The target is a bacterial DUF4157 domain-containing protein.

Target sequence: MKSYIAPRWLAWLLKKFGFLAINLPPFGVFFVNQWDEKSALYKHELVHWEQYKKMGLVNFYLTYLWYQVRYGYQNNPMEIEARQ

Starting nanobody, numbered sequentially along the chain: QVQLVESGGGLVQAGGSLRLSCAASGRTHSIFLAGWFRQAQGKEREFVATIVWEDGNAYYTNSVKGRFTISRDDATNTVYLQMNSLKPEDTAIYYCAAELRVPSRGINDPKLYEYWGQGTQVTVSS

Structure prediction before any mutation:
């Protein structure tokens, strides 16, 4: 999983909307602040990366968006899995 | 199970300062986010500040940046909100909140947080 510190403009935008990180396959994950591979947040993003690897790019995004529309963020099954 | 108890609220003149405390008990080693929300009379509960426990990074709503500071004390499992340069519009009930699950977003949404204190009143007179 390629991991980056978000550039200043992206970090500002992410903080404004309440994000700690954003996972953008196939490019990688962008963290608002320094990451630690042992951190709980890093492990959260690994779950999304593994979902992407299992499902493929197109299926990952289409399924995620459909779940977001139907269930919202709190109840999105892909997010529930990652928050565990 | 986590229990949260707020303290430190009160009446203060505009321009003054208060320090809120939130003591956590129970499964405190599992806390991922700890933060503060506030609710003024007749308004929805709104985000003030939150801290990621594992790294100490703090996040604030724009209206309090530069005036409020959130911090945590790992030894006592306590979260603090130092409120400086208080304004009458800061008058509200302040709630401590905690989340044990590990979300990557929604940290400013009260629905994200599972555990809440009963609140402490902060009144800023002009």
């Amino acid at each position: 999983m390629k991991s980056y510190i978000a550039p200043r403009w992206l970090a500002w935008l992410l903080k404004k909307f309440g994000f700690l990180a954003i996972n953008l396959p196939p490019f990688g994950v962008f963290f608002v602040n320094q990451w630690d591979e042992k951190s709980a947040l890093y492990k959260h993003e690994l779950v999304h990366w593994e979902q992407y690897k299992k499902m493929g790019l197109v299926n990952f995004y289409l399924t995620y968006l459909w779940y977001q529309v139907r269930y919202g963020y709190q109840n999105n099954p892909m997010e529930i899995e990652a928050r565990q | 199970q986590v229990q949260l108890v707020e303290s430190g609220g009160g009446l203060v003149q505009a321009g003054g300062s208060l320090r809120l405390s939130c003591a956590a008990s129970g499964r405190t080693h599992s806390i991922f986010l700890a933060g503060w929300f506030r609710q003024a009379q007749g308004k929805e509960r709104e985000f003030v500040a939150t801290i990621v426990w594992e790294d100490g990074n703090a996040y604030y709503t724009n209206s309090v940046k530069g005036r409020f500071t959130i911090s945590r004390d790992d030894a006592t499992n306590t979260v603090y909100l130092q409120m400086n340069s208080l304004k009458p519009e800061d008058t509200a009930i302040y709630y401590c909140a905690a989340e044990l699950r590990v979300p990557s977003r929604g940290i400013n949404d009260p629905k994200l947080y599972e555990y809440w204190g009963q609140g402490t009143q902060v009144t800023v007179s002009s």

All structures and binding changes here are computed predictions, not lab measurements.

## Mutant 1: N108->Y + L112->N

In the binder's CDR3, N108 only grazes target K16, F17 and G18, and L112 does the same at target Y73 and Q74. Predicted binding strength for the double mutant is higher than for the start, so it becomes the working design.

Y108 lies against target K15, F17 and G18 and hydrogen bonds to the K15 backbone. N112 touches target Y73 and bonds to Q74, while binder E54 gains a bond to the target's L41 backbone. Both mutations plausibly firm up loose contacts, but their contributions can't be separated.

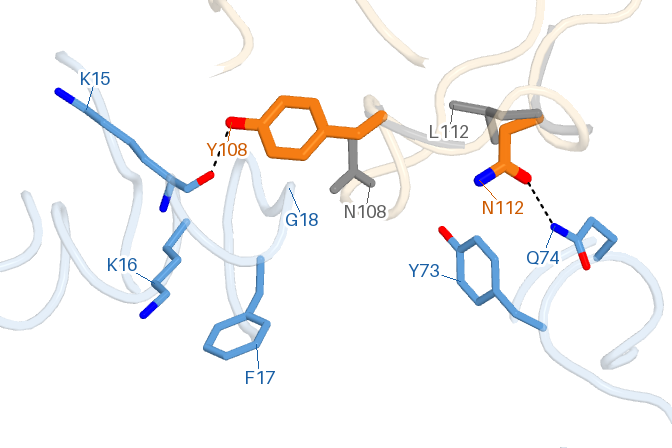
N108->Y + L112->N near target K15 to G18, Y73 and Q74, with old side chains gray, new ones orange and target residues blue. Only one of the repeated predictions is pictured each time, with dashes for its possible hydrogen bonds; some don't hold up in repeat predictions, and the text doesn't count them.

## Mutant 2: R105->I

Binder R105 rests on target F19 and Y73 and hydrogen bonds to Y64. When R105->I is modeled, the complex is destabilized.

Isoleucine keeps only Y73, and neighboring binder S104 loses its backbone bonds to target L20 and A21. Arginine's reach and polar tip probably help seat the loop.

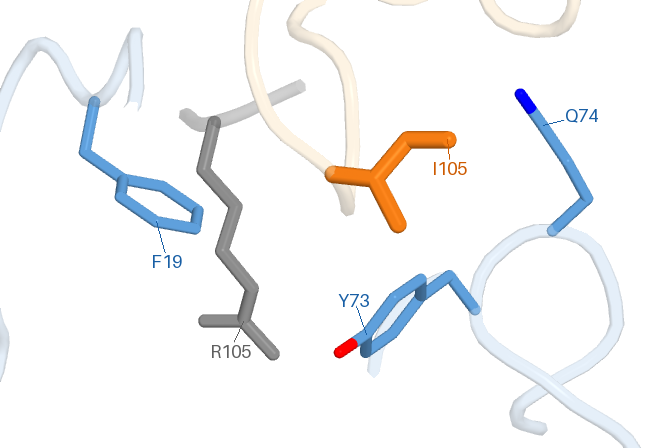
R105->I near target F19, Y73 and Q74, with the old binder overlaid on the new pose.

## Mutant 3: P103->K

P103 in CDR3 sits against target R83. Carrying P103->K, the binder is predicted to interact more strongly, and the mutation is kept.

K103 lies on target Y73, and binder R105 gains a hydrogen bond to target Q68, although binder S104 loses target H44. The new packing and a freer backbone may outweigh placing a positive charge near R83.

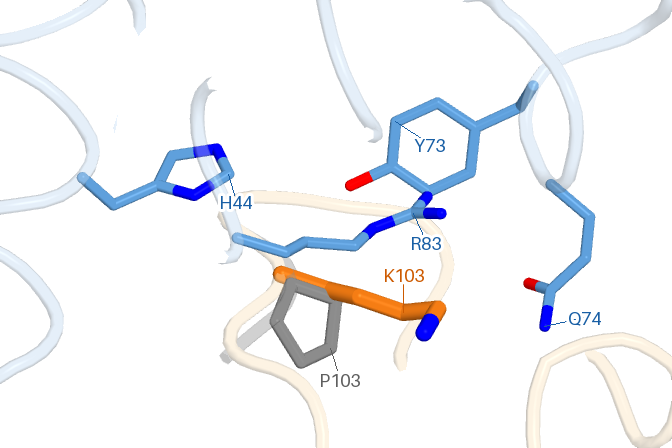
P103->K near target H44, Y73 and R83.

## Mutant 4: Y108->R

Binder Y108 covers target K15, F17 and G18 at a helix end. According to the prediction, Y108->R binds far worse than the working design.

Arginine keeps the bond to the K15 backbone but packs only against G18, and binder R105 loses target Q68. A flexible cation probably suits this spot, beside target K15 and K16, less well than a ring does.

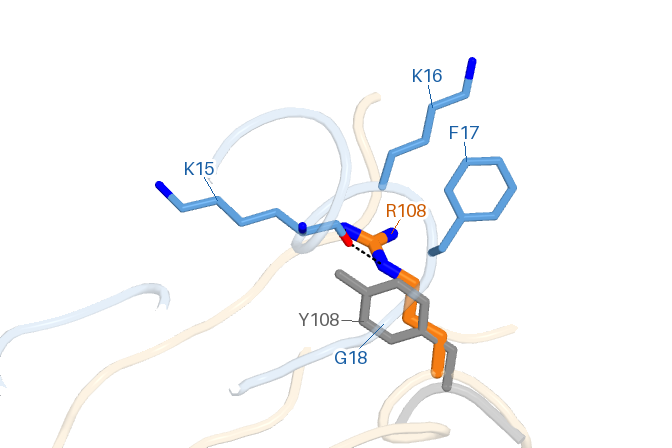
Y108->R near target K15, K16, F17 and G18.

## Mutant 5: A58->T

A58 in CDR2 has no lasting contact with the target. With A58->T in place, predicted binding is about the same, so alanine stays. Threonine doesn't engage the target either, which likely explains the indifference.

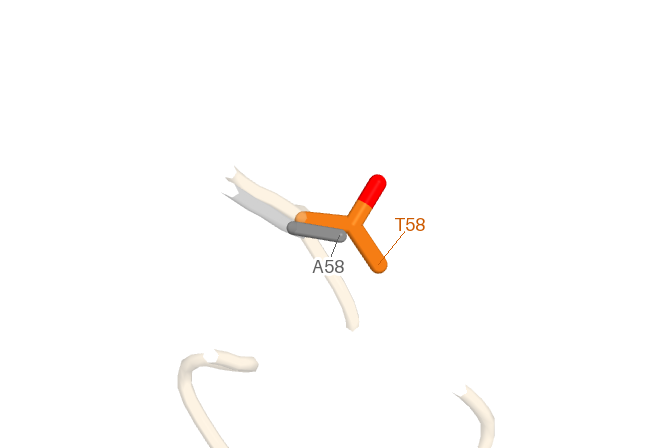
A58->T, with no target residue close enough to draw.

## Mutant 6: F32->V + E54->Y

F32 in CDR1 touches target L20. E54 in CDR2 sits on target S39 and A40 and hydrogen bonds to the A40 and L41 backbone. Predicted binding strength for this pair is far lower than for the working design.

V32 no longer reaches L20, and Y54 keeps only S39. A hydrophobic contact and a polar anchor disappear together, and either loss could contribute.

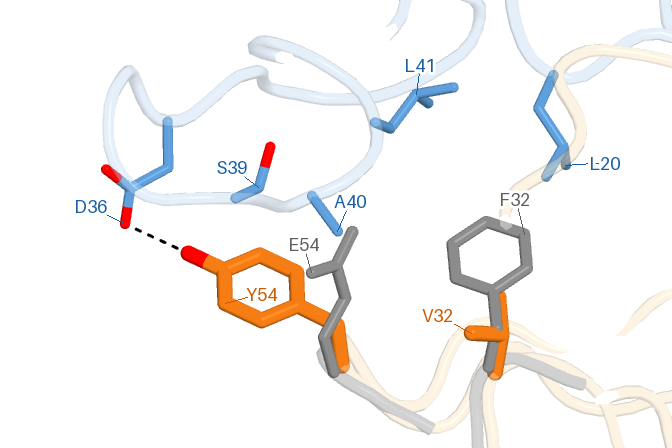
F32->V + E54->Y near target L20, S39, A40 and L41.

## Mutant 7: S104->K + R105->V

Binder S104 pairs its backbone with target L20 and A21 and hydrogen bonds to E45 and Y73. Binder R105 touches target F19 and Y73 and bonds to Y64 and Q68. When both mutations are modeled, the complex is greatly destabilized.

K104 forms a salt bridge with E45 but loses A21 and Y73, and V105 retains only F19. One new charge pair apparently can't replace that network.

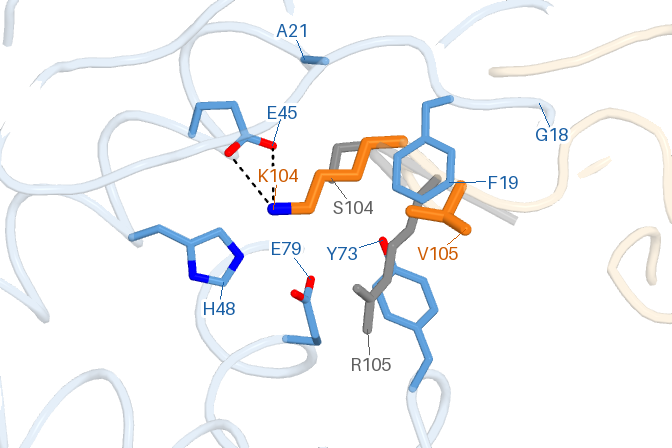
S104->K + R105->V near target F19, A21, E45 and Y73.

## Mutant 8: Y59->D

Y59 in CDR2 leans on target L20 and hydrogen bonds to N33. Carrying Y59->D, the binder forms a predicted interaction that matches the working design's, and tyrosine stays.

D59 trades those contacts for a salt bridge with target K15. Elsewhere, binder K111 gains a backbone bond to target Q74 and binder E54 loses part of its hold. The gains and losses may cancel.

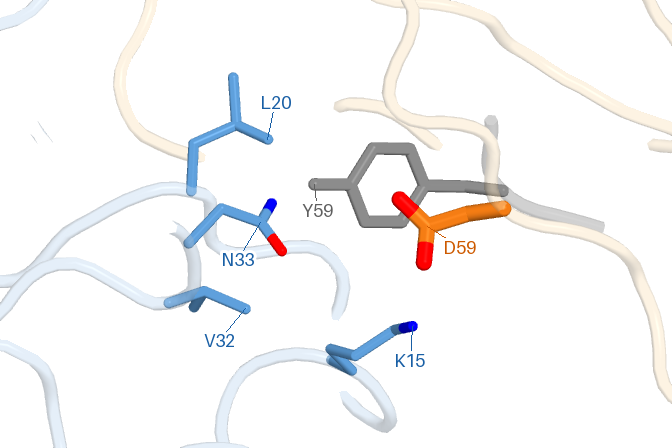
Y59->D near target K15, L20 and N33.

## Mutant 9: E99->D

E99 in CDR3 makes no persistent target contact. According to the prediction, E99->D binds better, and it joins the working design.

D99 also stays off the target, so direct contacts don't explain the gain. Binder N112 now packs against target Q74, and binder K103 is no longer close to target R83, suggesting that the shorter acid adjusts the loop indirectly.

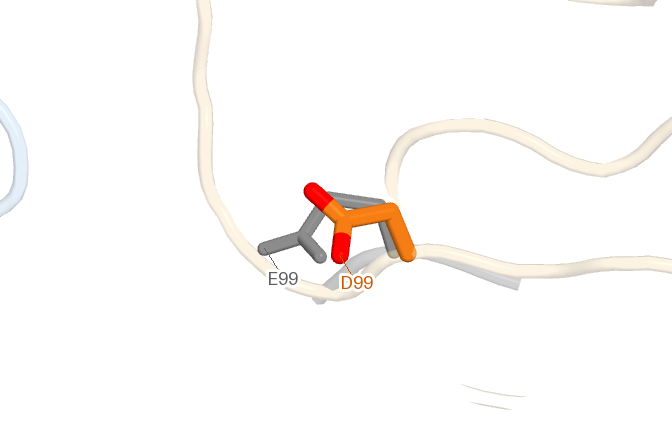
E99->D, with no target residue near enough to show.

## Mutant 10: E54->L

Binder E54 bonds to the backbone of target A40 and L41, at the start of a helix. With E54->L in place, predicted binding is weaker.

Leucine makes no stable contact. Helix starts expose backbone NH groups, which a carboxylate can satisfy and a hydrocarbon can't, so E54 probably acts as a cap.

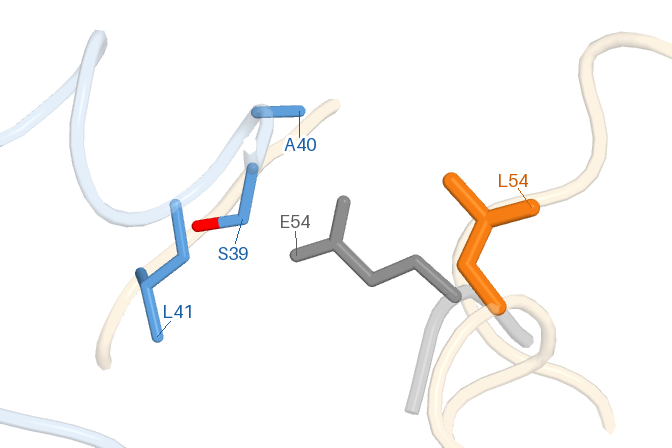
E54->L near target S39, A40 and L41.

## Mutant 11: E54->Y + S104->Y

Binder E54 holds that helix start, while S104 offers its hydroxyl to target E45. Predicted binding strength with both tyrosines is far lower than for the working design.

Y54 touches target S39 and L41 without the backbone bonds. Y104 contacts target F19, A21, E45 and Y73 and bonds to Y64, which binder R105 loses. Added packing seems a poor exchange for the original hydrogen bonds, though neither mutation can be blamed alone.

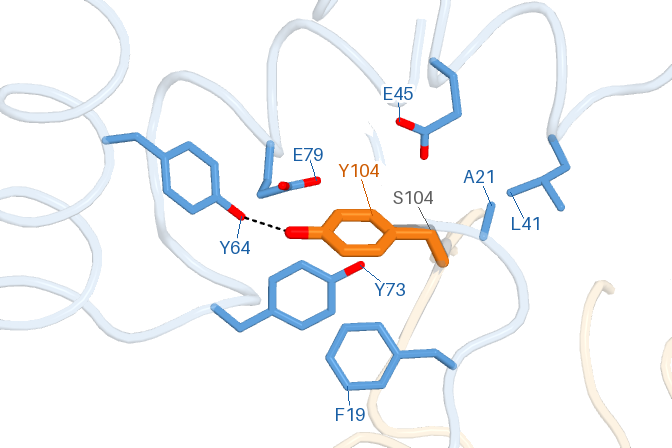
S104->Y near target F19, A21, E45, Y64 and Y73.

## Mutant 12: S104->W

Binder S104 is tucked against target A21 and bonded to E45. When S104->W is modeled, the complex is destabilized.

Tryptophan keeps the backbone pairing, adds packing against target F19, I22, E45 and Y73, and bonds to E79 instead of E45. Binder R105 again loses target Y64, so bulk here probably displaces its neighbor.

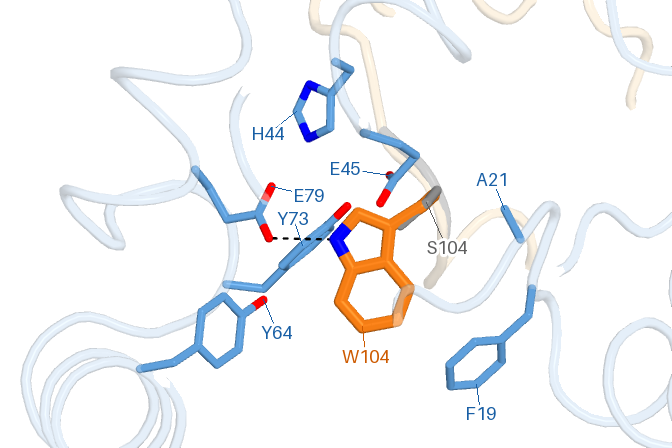
S104->W near target F19, E45, Y64 and E79.

## Mutant 13: N57->D + K103->R

Binder N57 touches target N33, and binder K103 rests on target Y73. Carrying both mutations, the binder is expected to interact more weakly than the working design does.

D57 adds a hydrogen bond to N33 and R103 still touches Y73. The contacts don't explain the drop.

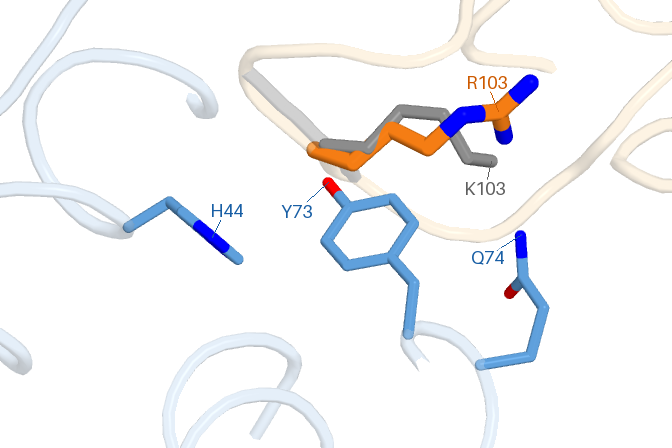
K103->R near target H44, Y73 and Q74.

## Mutant 14: N112->H

Binder N112 touches and hydrogen bonds to target Q74. According to the prediction, N112->H binds about as well as the working design, which keeps asparagine.

Histidine loses the bond but lies against both target Y73 and Q74, plausibly an even trade.

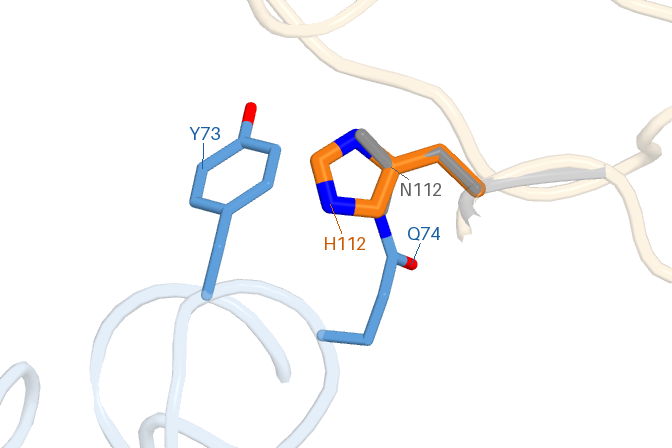
N112->H near target Y73 and Q74.

## Mutant 15: S104->K

Binder S104 bonds to target E45 and pairs with the L20 and A21 backbone. With S104->K alone in place, predicted binding is weaker.

Lysine preserves the pairing and forms salt bridges with target E45 and E79, yet binder R105 loses target Y64, as it does beside tyrosine or tryptophan. Size appears to matter more here than complementary charge.

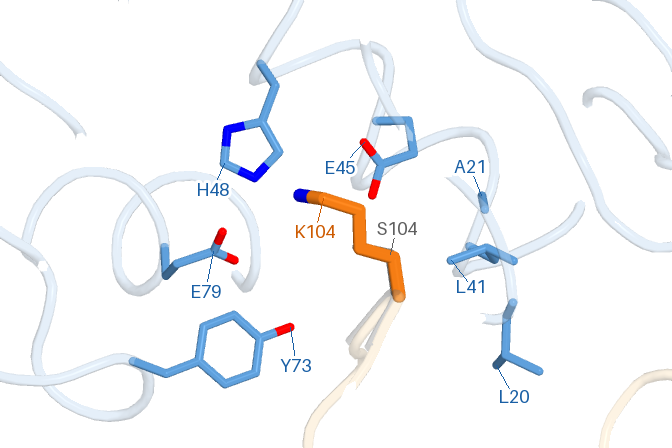
S104->K near target L20, A21, E45 and E79.

## Mutant 16: E54->T

Binder E54 reaches target S39, A40 and L41. Predicted binding strength for E54->T is lower than for the working design.

Threonine holds none of these contacts. Although polar, it is uncharged and probably too short to reach the helix backbone.

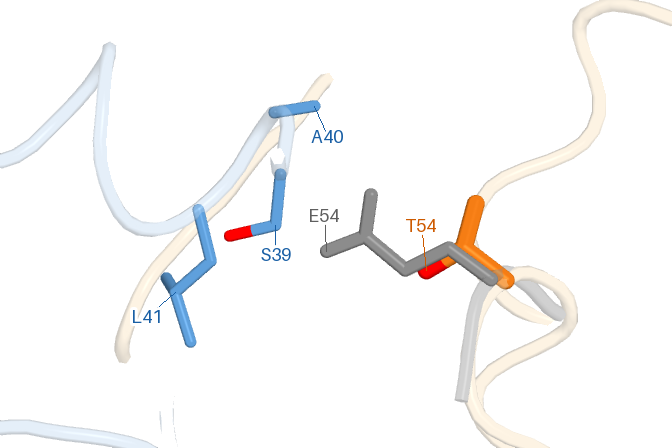
E54->T near target S39, A40 and L41.

## Mutant 17: K103->P + N112->Y

Binder K103, which reverts to proline here, touches target Y73, and binder N112 bonds to target Q74. When the pair is modeled, the complex is greatly destabilized.

P103 only brushes the target, and Y112 touches Y73 and Q74 without the hydrogen bond. Binder R101 also loses its bond to Q74. Mutant 3 suggests that proline causes some of the drop, but tyrosine's share is unknown.

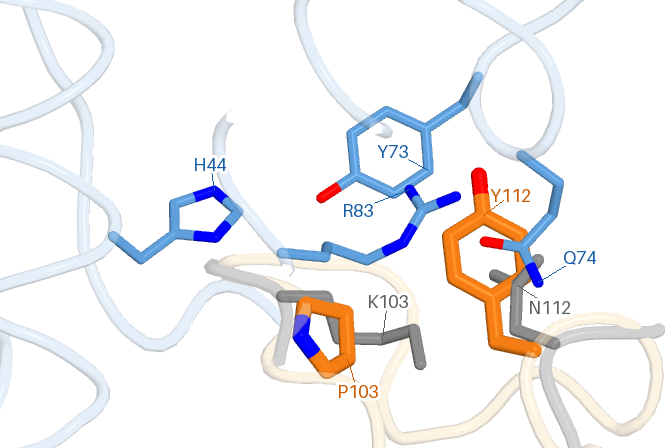
K103->P + N112->Y near target Y73, Q74 and R83.

## Mutant 18: Y108->H

Binder Y108 spans target K15, F17 and G18 and bonds to the K15 backbone. Carrying Y108->H, the binder roughly matches the working design in predicted binding, and tyrosine stays.

Histidine touches only G18, so the contacts don't explain why it fares so much better than arginine. A mostly neutral ring may be enough.

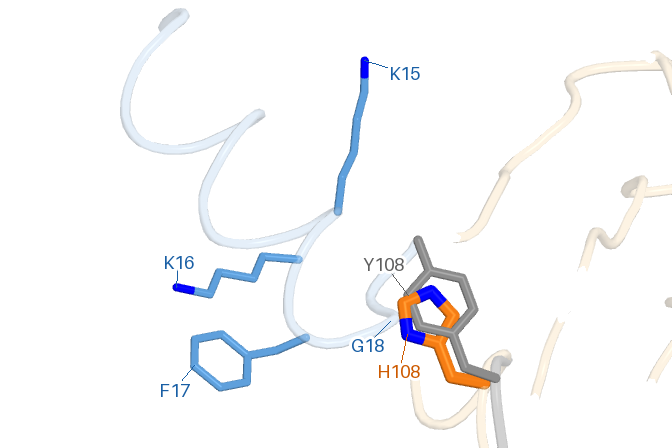
Y108->H near target K15, K16, F17 and G18.

## Mutant 19: N57->S

Binder N57 sits against target N33. According to the prediction, N57->S binds much like the working design, and it isn't kept. Serine scarcely reaches N33, suggesting that this contact contributes little.

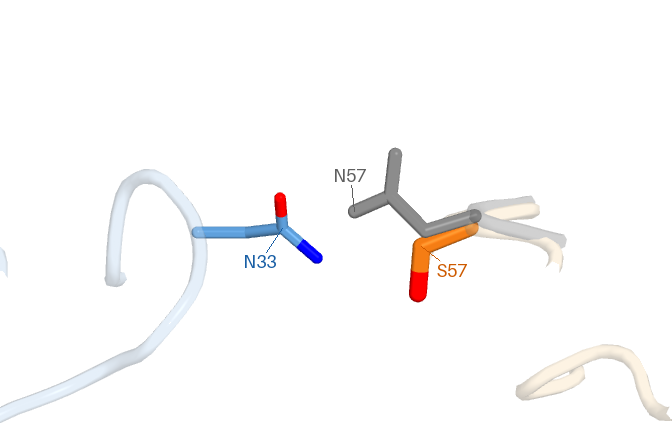
N57->S near target N33.

## What this target wants

The best design carries E99->D + P103->K + N108->Y + L112->N. It is predicted to bind far better than the start, with a confidently modeled interface.

Final sequence: QVQLVESGGGLVQAGGSLRLSCAASGRTHSIFLAGWFRQAQGKEREFVATIVWEDGNAYYTNSVKGRFTISRDDATNTVYLQMNSLKPEDTAIYYCAADLRVKSRGIYDPKNYEYWGQGTQVTVSS

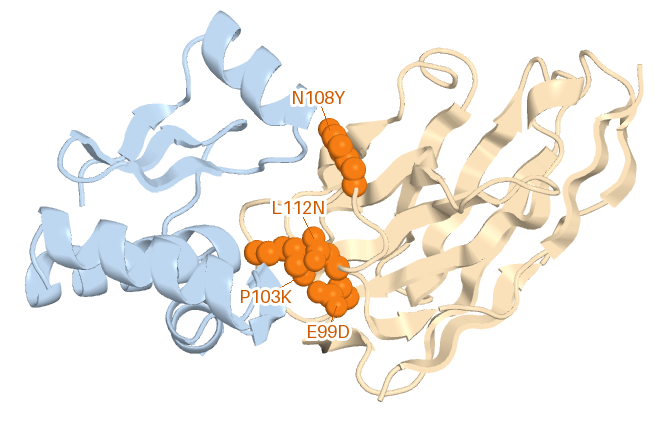
The final complex, with the target pale blue, the binder pale orange and the mutated side chains as orange spheres.

The predictions favor an interface carried by CDR3, where binder S104, G106 and I107 pair their backbones with target G18, L20 and A21. They favor a small serine at binder 104, facing target E45, and arginine at 105, reaching target F19, Y73, Y64 and Q68. Around that core, the preferred binder residues are lysine at 103, tyrosine or histidine at 108, asparagine or histidine at 112 and, indirectly, aspartate at 99.

Outside CDR3, the predictions favor glutamate at binder 54 to meet the helix start at target A40 and L41. Binder F32 and V52 cover target L20, though neither is tested alone, and positions 57 to 59 tolerate the changes tried.

The binder changes to avoid, on these predictions, are bulk at 104, a branched hydrophobic residue at 105, proline at 103, arginine at 108 and loss of the carboxylate at 54.